# Reading the interface between a minibinder and a DUF465 protein

The starting design was a 94-residue minibinder that laid its second helix against a mostly helical surface of its target, a DUF465 domain-containing protein from Azospirillaceae.

Target sequence: MSDKLRHVVERFPDLEEMIKQHSADNRFFRSLCEDYGEAVEILRGWEASNSGRRSKRTAACRALIADLEQEILLELQSRIDGV

Starting design: NKTPEEKLLEEFPPEGTENYTPEEKLLRAAKNYYKDEIMKVSGDALGLRIILRVYGDILPEEVREKIKEAIDILNAMRDEFQAKVDEIDALLAQ

Predicted complex (target, then binder):
Amino acid sequence: MSDKLRHVVERFPDLEEMIKQHSADNRFFRSLCEDYGEAVEILRGWEASNSGRRSKRTAACRALIADLEQEILLELQSRIDGV
Amino acid sequence: NKTPEEKLLEEFPPEGTENYTPEEKLLRAAKNYYKDEIMKVSGDALGLRIILRVYGDILPEEVREKIKEAIDILNAMRDEFQAKVDEIDALLAQ
């Protein structure tokens, strides 16, 4: 079974319960976590590749991952704040 | 001055130091090319899904539909590239 939250929980282990609860309650956040997991898998694919383009592609993918991480943290902060 | 085959091997070299025949080297380089294309189109589709999630409510309907069509095209391309990878694997297993 795909654990769609595994990568997010691995990244933010101290927030596991909140991630699971918010993902169950909020389709937008669930979709965000799924996008994050897919981006991590794509990064792993580039890191394992023999492509001469590896460095550029991993840099772009890491930038996307950083943006998704910021969105995740903002969503969790909004849940804490009640908005 | 480089042939297409030489360019393919340069950009997408087979893994390791295996003693492959010239045909096997080309097949493995082609497999690496298609796997690279799979990851590229997967990333492009992901980016478009993120746009729909973040901006979908304020995009004109026509723009949303064009983005969905682009995602469908990218998914079809990914499937075609995967079929090529599978075909190459079958050839290598002979």
């Amino acid at each position: 079974m795909s654990d769609k939250l595994r990568h997010v929980v691995e990244r933010f282990p101290d927030l596991e319960e909140m991630i699971k609860q918010h993902s169950a309650d909020n389709r937008f956040f669930r979709s965000l976590c799924e996008d994050y997991g897919e981006a991590v898998e794509i990064l792993r694919g580039w890191e394992a590749s023999n492509s001469g383009r590896r460095s550029k592609r991993t840099a772009a993918c890491r930038a996307l991952i950083a943006d998704l991480e910021q969105e995740i943290l903002l969503e969790l902060q909004s849940r804490i704040d009640g908005v | 001055n480089k042939t297409p085959e030489e360019k393919l091997l340069e950009e997408f070299p087979p893994e390791g130091t295996e003693n492959y025949t010239p045909e096997e080297k080309l097949l493995r380089a082609a497999k690496n090319y298609y796997k690279d294309e799979i990851m590229k189109v997967s990333g492009d589709a992901l980016g478009l899904r993120i746009i729909l999630r973040v901006y979908g409510d304020i995009l004109p309907e026509e723009v949303r539909e064009k983005i969905k069509e682009a995602i469908d095209i990218l998914n079809a391309m990914r499937d075609e590239f995967q079929a090529k990878v599978d075909e190459i694997d079958a050839l290598l297993a002979q």

At one end of that helix, the binder's Asp36, Met39 and Lys40 gathered around target Trp46. Binder Ser42, Leu46, Arg49, Ile50 and Arg53 continued the contact along the helix, while its first helix and following loop met the target near Asn50. Both chains had an Arg53, so watch which one is meant.

All structures and changes in binding described here were predicted by computation, and none was measured. Each mutant was made from, and compared with, the best design so far.

## 1. Methionine 39 to tyrosine, arginine 53 to glycine

Binder Met39 rested on target Gly45 and Trp46. Binder Arg53 lay across target Phe28, Ser31 and Leu32 and formed salt bridges, pairings of opposite charges, with Asp35 and Glu71.

The predicted effect was strongly negative, and no reliable bound arrangement emerged. Glycine could replace none of arginine's side-chain contacts, but the bulky tyrosine may also have hurt.

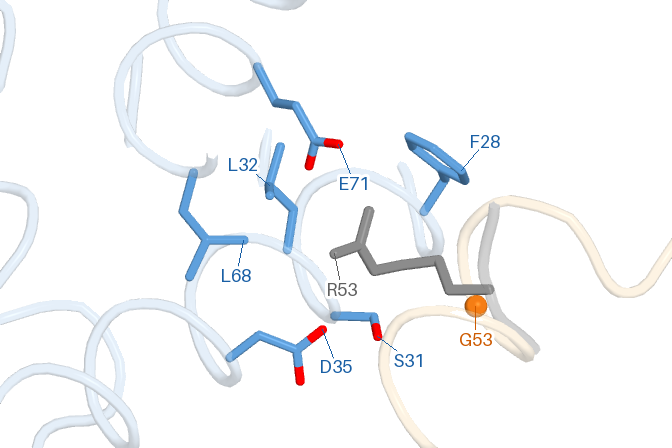
Binder arginine 53 (gray) to glycine (orange), overlaid on the earlier pose near target Phe28, Asp35 and Glu71 (blue). Each close-up shows one of several predicted models, with close polar atoms joined by dashes; a bond that most other predictions lack is treated as absent in the text.

## 2. Leucine 46 to alanine

Binder Leu46 sat against target Asp35 and Ala39.

This edit alone had a large negative predicted effect, leaving the binder's placement uncertain. Alanine was probably too short to fill the middle of the interface in this pose.

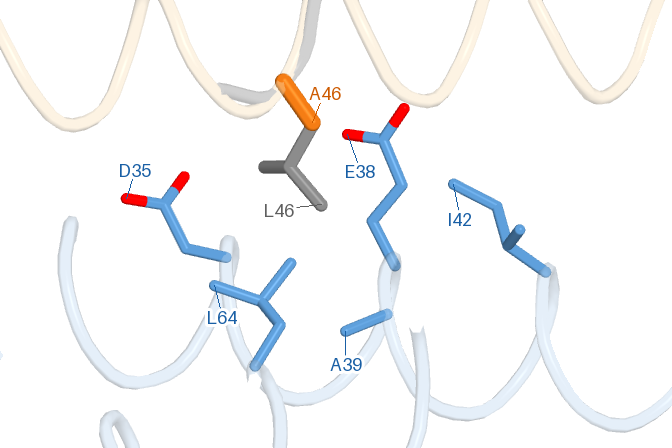
Binder leucine 46 to alanine, overlaid on the earlier pose beside target Asp35, Ala39 and Ile42.

## 3. Aspartate 36 to asparagine, leucine 46 to phenylalanine, arginine 53 to glutamine, valine 54 to methionine

Binder Asp36 touched target Trp46, hydrogen-bonded to Ser51 and paired with Arg57. Binder Leu46 and Arg53 both met target Asp35, while binder Val54 only grazed target Glu71.

The predicted effect was again strongly negative, with no dependable pose. Neutralizing two salt-bridging residues was a plausible cause, although four simultaneous edits could not be disentangled.

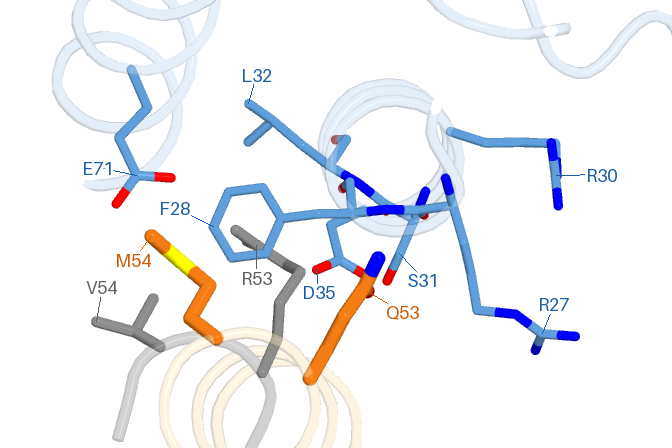
Binder arginine 53 to glutamine and valine 54 to methionine, overlaid on the earlier pose near target Phe28, Asp35 and Glu71.

## 4. Glutamate 11 to histidine, arginine 53 to tyrosine

Binder Glu11 paired with target Arg53 and shared a backbone hydrogen bond with target Gly52. The binder's own Arg53 bridged target Asp35 and Glu71.

Together the edits had a large negative predicted effect, and the complex could not be modelled confidently. Lost charge pairing at either site may have been responsible.

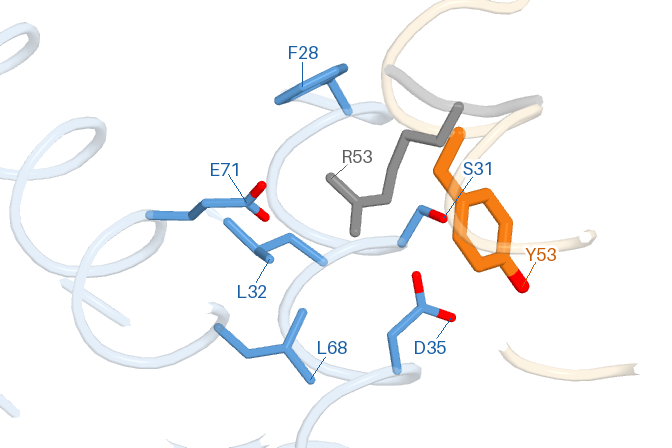
Binder arginine 53 to tyrosine, overlaid on the earlier pose among target Phe28, Leu32 and Asp35.

## 5. Aspartate 36 to phenylalanine, arginine 49 to proline

Binder Asp36 contacted target Trp46, Ser51 and Arg57, and binder Arg49 paired with target Glu38.

The prediction was strongly negative and gave no trustworthy pose. Proline lacks the backbone hydrogen a helix needs and may have distorted this one, while phenylalanine could not supply aspartate's polar contacts.

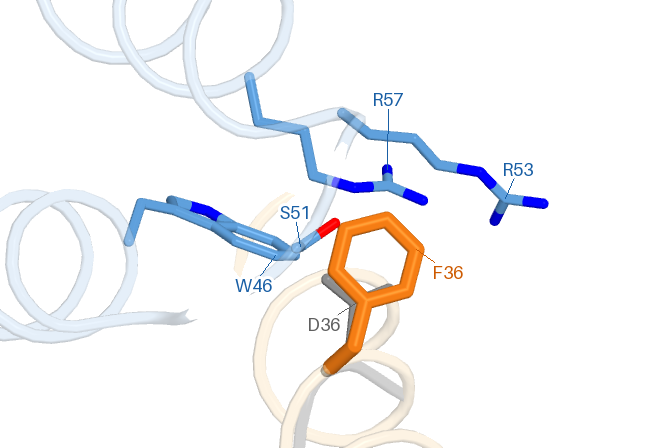
Binder aspartate 36 to phenylalanine, overlaid on the earlier pose by target Trp46, Ser51 and Arg57.

## 6. Glutamate 11 to aspartate, lysine 40 to methionine, leucine 46 to lysine, arginine 53 to alanine

These binder residues spanned the interface: Glu11 met target Arg53, Lys40 leaned on target Trp46, and Leu46 and Arg53 shared target Asp35.

A large negative predicted effect followed, without a reliable structure. Burying a charge at binder position 46 and truncating its Arg53 were both reasonable suspects, neither tested separately.

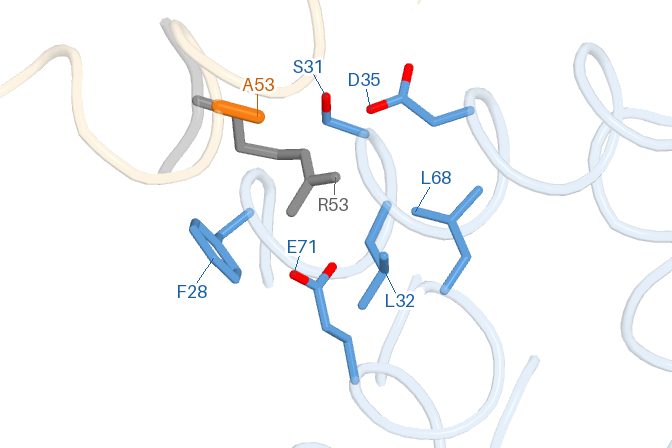
Binder arginine 53 to alanine, overlaid on the earlier pose facing target Phe28, Asp35 and Glu71.

## 7. Glutamate 15 to aspartate, methionine 39 to leucine

Glu15, in the binder's loop, touched target Asn50. Binder Met39 covered target Gly45 and Trp46.

The predicted effect was strongly positive, and both edits were carried forward. Asp15 hydrogen-bonded to target Asn50, and Leu39 kept methionine's partners. Elsewhere, binder Leu46 gained target Ile42, while binder Glu11 lost its backbone bond and Ile50 lost target Leu68. The less flexible leucine may have fitted more snugly, but these modest shifts neither explained the size of the gain nor assigned it to one edit.

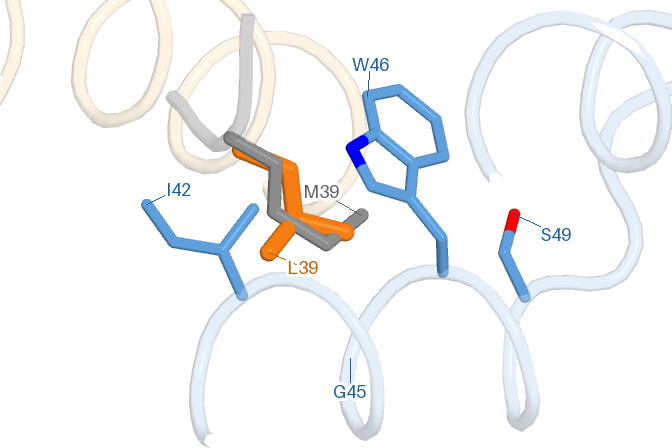
Binder methionine 39 to leucine, with target Ile42, Gly45 and Trp46.

## 8. Arginine 49 to tryptophan

Binder Arg49 formed a salt bridge with target Glu38.

Replacing it had a large negative predicted effect, and no convincing pose remained. The rigid ring may have been hard to accommodate, although this mutant could not separate added bulk from lost charge.

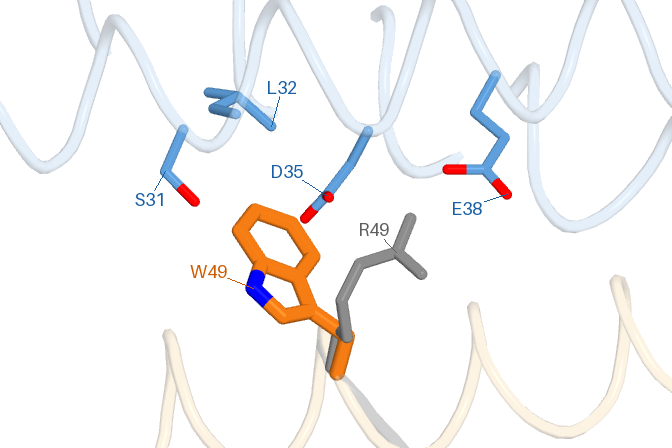
Binder arginine 49 to tryptophan, overlaid on the earlier pose near target Asp35 and Glu38.

## 9. Lysine 40 to glutamate

In the best design so far, binder Lys40 only brushed target Trp46 and Arg57.

The charge reversal had a positive predicted effect and was kept. Glu40 settled against target Trp46 and Arg53 and formed salt bridges with target Arg53 and Arg57. It probably turned repulsion from that basic patch into attraction.

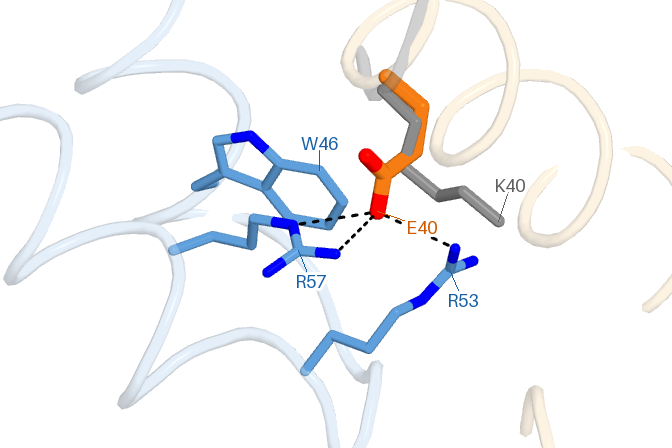
Binder lysine 40 to glutamate, with target Trp46, Arg53 and Arg57.

## 10. Glutamate 40 to glutamine, arginine 53 to methionine

Binder Glu40 paired with those two target arginines, and binder Arg53 with target Asp35 and Glu71.

The predicted effect was negative and large. Gln40 still touched target Trp46 and hydrogen-bonded to Arg57, and Met53 still covered target Phe28, Ser31 and Leu32, but the salt bridges at both sites vanished. Similar shape apparently could not substitute for charge, though each edit's share was unknown.

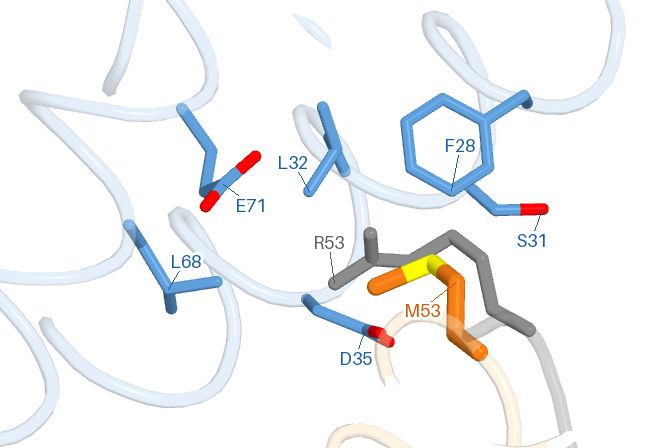
Binder arginine 53 to methionine, with target Phe28, Ser31, Leu32, Asp35 and Glu71.

## 11. Aspartate 15 to alanine

Binder Asp15 hydrogen-bonded to target Asn50.

The predicted effect was roughly neutral, so aspartate stayed. Ala15 made no lasting target contact. The hydrogen bond therefore seemed dispensable, pointing indirectly to Leu39 as the more useful edit in mutant 7.

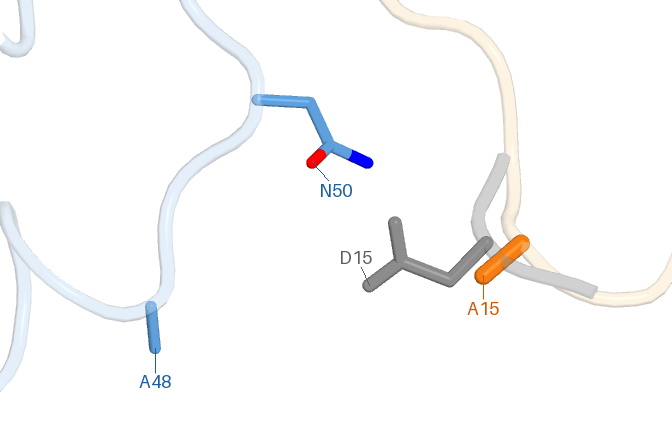
Binder aspartate 15 to alanine, with target Ala48 and Asn50.

## 12. Asparagine 32 to glutamine, leucine 46 to serine

Binder Asn32 scarcely reached target Asn50, whereas binder Leu46 nestled among target Asp35, Glu38, Ala39 and Ile42.

Predicted binding was essentially unchanged, and neither edit was kept. The binder sat differently, with Gln32 touching and hydrogen-bonding to target Trp46 and Ser46 bonding to target Glu71. This rearrangement may have offset the missing leucine, so it did not show that serine suited the original site.

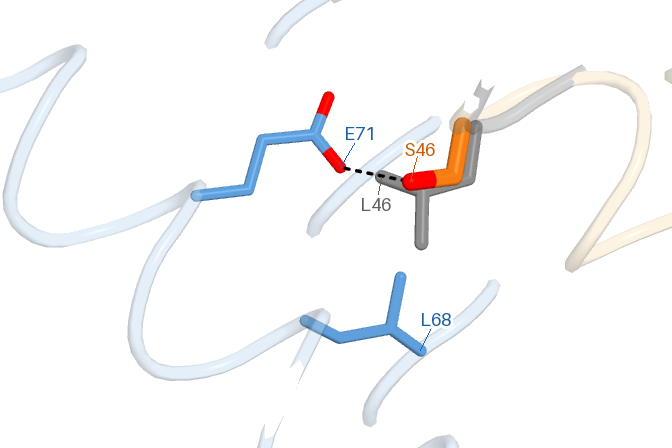
Binder leucine 46 to serine near target Leu68 and Glu71, with the old binder overlaid on the new pose.

## 13. Aspartate 15 to glutamate, asparagine 32 to serine, aspartate 44 to alanine, valine 54 to arginine

Binder Asp15 bonded to target Asn50, which binder Asn32 grazed. The binder's Asp44 and Val54 had no consistent target partners.

The predicted effect was positive, and all four edits entered the best design so far. Arg54 formed salt bridges with target Asp67 and Glu71, Glu15 rested on target Asn50, and Ser32 and Ala44 made no persistent contact. Binder Leu46 gained target Leu64 and Ile50 regained target Leu68, while binder Pro13 lost a backbone bond to target Asn50. The new charge pairing was the likeliest explanation, but no mutant isolated it.

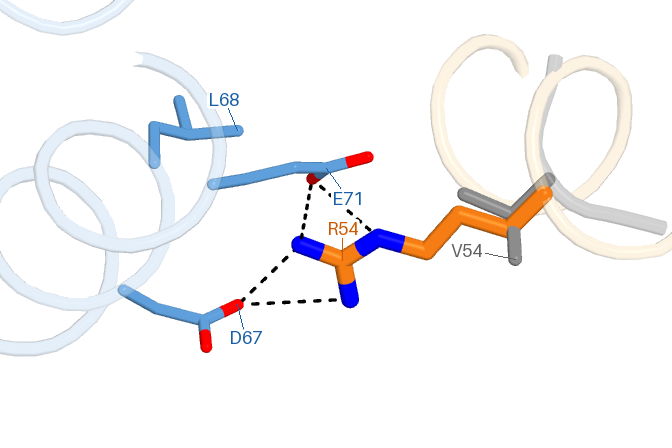
Binder valine 54 to arginine, with target Asp67, Leu68 and Glu71.

## 14. Glutamate 40 to aspartate

Binder Glu40 lay against target Trp46 and paired with target Arg53 and Arg57.

Shortening it made little predicted difference, and glutamate remained. Asp40 preserved both salt bridges, although binder Asp36 lost its own with target Arg53. Charge seemed to matter more here than length.

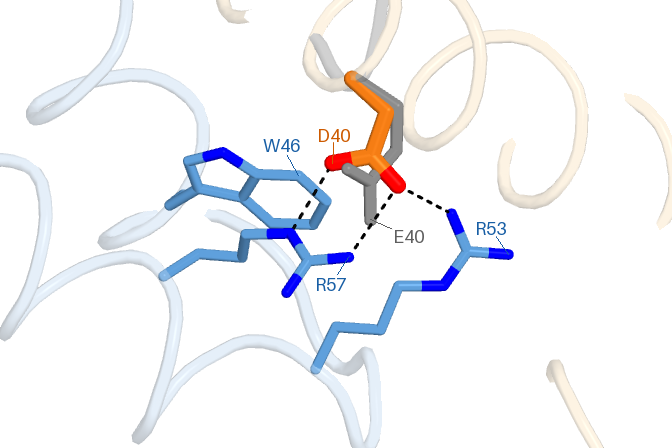
Binder glutamate 40 to aspartate, with target Trp46, Arg53 and Arg57.

## 15. Aspartate 36 to tyrosine, isoleucine 50 to phenylalanine, arginine 53 to glycine, arginine 54 to histidine

Binder Asp36 now contacted target Trp46, Ser49, Ser51 and Arg53, and binder Ile50 lay on target Asp35, Leu64 and Leu68. Between them, the two binder arginines engaged target Asp35, Asp67 and Glu71.

The predicted effect was strongly negative. In an altered pose, Phe50 and Gly53 had no steady partners, while Tyr36 and His54 merely skimmed target Arg57 and Leu74, respectively. Disrupting both ends of the helix's contact surface probably left too little to hold it in place.

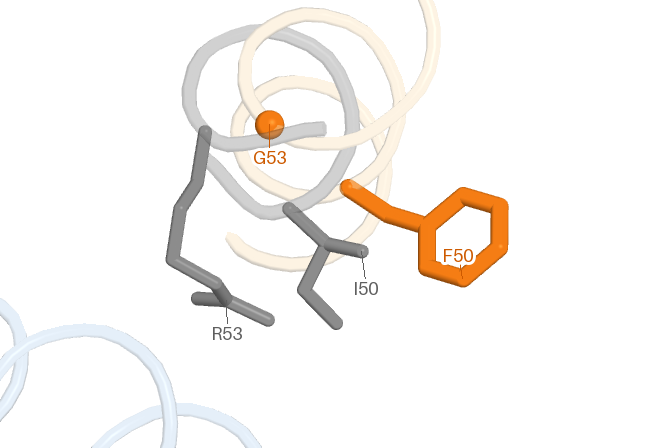
Binder arginine 53 to glycine and isoleucine 50 to phenylalanine, with the old binder overlaid on the new pose and no target residue near enough to draw.

## 16. Arginine 49 to valine

By this stage, binder Arg49 paired with both Asp35 and Glu38 of the target.

The prediction came out about neutral, and arginine was retained. Val49 hardly reached target Asp35, and binder Leu46 lost target Leu64. The salt bridges thus appeared expendable, suggesting that tryptophan's problem in mutant 8 had been its bulk.

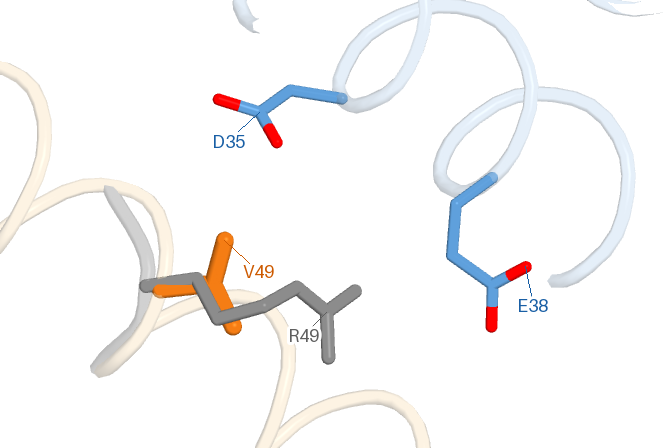
Binder arginine 49 to valine, with target Asp35 and Glu38.

## 17. Glutamate 15 to aspartate, serine 42 to threonine, isoleucine 50 to valine, arginine 53 to lysine

On the binder, Glu15 touched target Asn50, Ser42 met target Ile42, Ile50 covered target Asp35, Leu64 and Leu68, and Arg53 bridged target Asp35 and Glu71.

These chemically conservative edits had a large negative predicted effect. The binder shifted, putting Thr42 on target Asp35 and Leu64, Val50 on target Glu71, and Lys53 on target Phe28 with a salt bridge to Glu75. Lysine may not have reproduced arginine's broad charged tip, but the other edits could also have spoiled the fit.

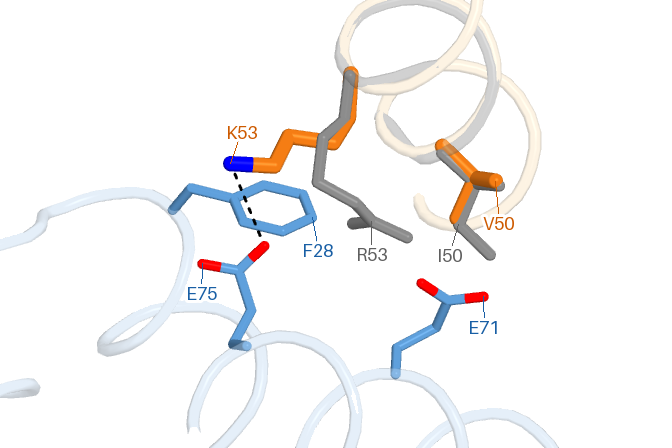
Binder arginine 53 to lysine and isoleucine 50 to valine near target Phe28, Glu71 and Glu75, with the old binder overlaid on the new pose.

## What the predictions favored

Mutant 13 was the best overall, with a confidently modelled interface and a strongly positive predicted effect relative to the start. It differed by Ser32, Leu39, Glu40, Ala44 and Arg54, position 15 having returned to glutamate.

Final design: NKTPEEKLLEEFPPEGTENYTPEEKLLRAAKSYYKDEILEVSGAALGLRIILRRYGDILPEEVREKIKEAIDILNAMRDEFQAKVDEIDALLAQ

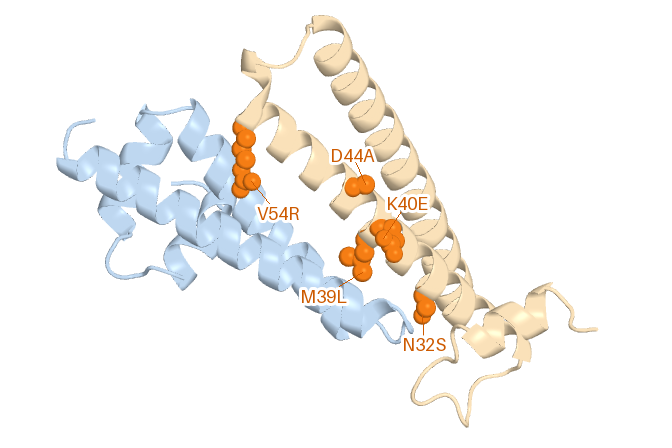
The final complex, with the target pale blue, the binder pale orange and side chains that differ from the start as orange spheres.

The predictions favored a binder helix with an acidic end, a hydrophobic middle and a basic end. Glutamate or aspartate at binder position 40, alongside Asp36, suited the target patch formed by Trp46, Arg53 and Arg57. Binder Leu39, Leu46 and Ile50 supplied aliphatic packing along target Trp46, Ile42, Leu64 and Leu68. Binder Arg53 and Arg54 matched target Asp35, Asp67 and Glu71. Every mutant that replaced binder Arg53 fared far worse, though always with other edits present.

The side-chain contacts of binder positions 15 and 49 appeared less important. The predictions argued against a bulky ring at 49, lysine at 40, alanine at 46, and combinations of edits that removed the arginine at 53.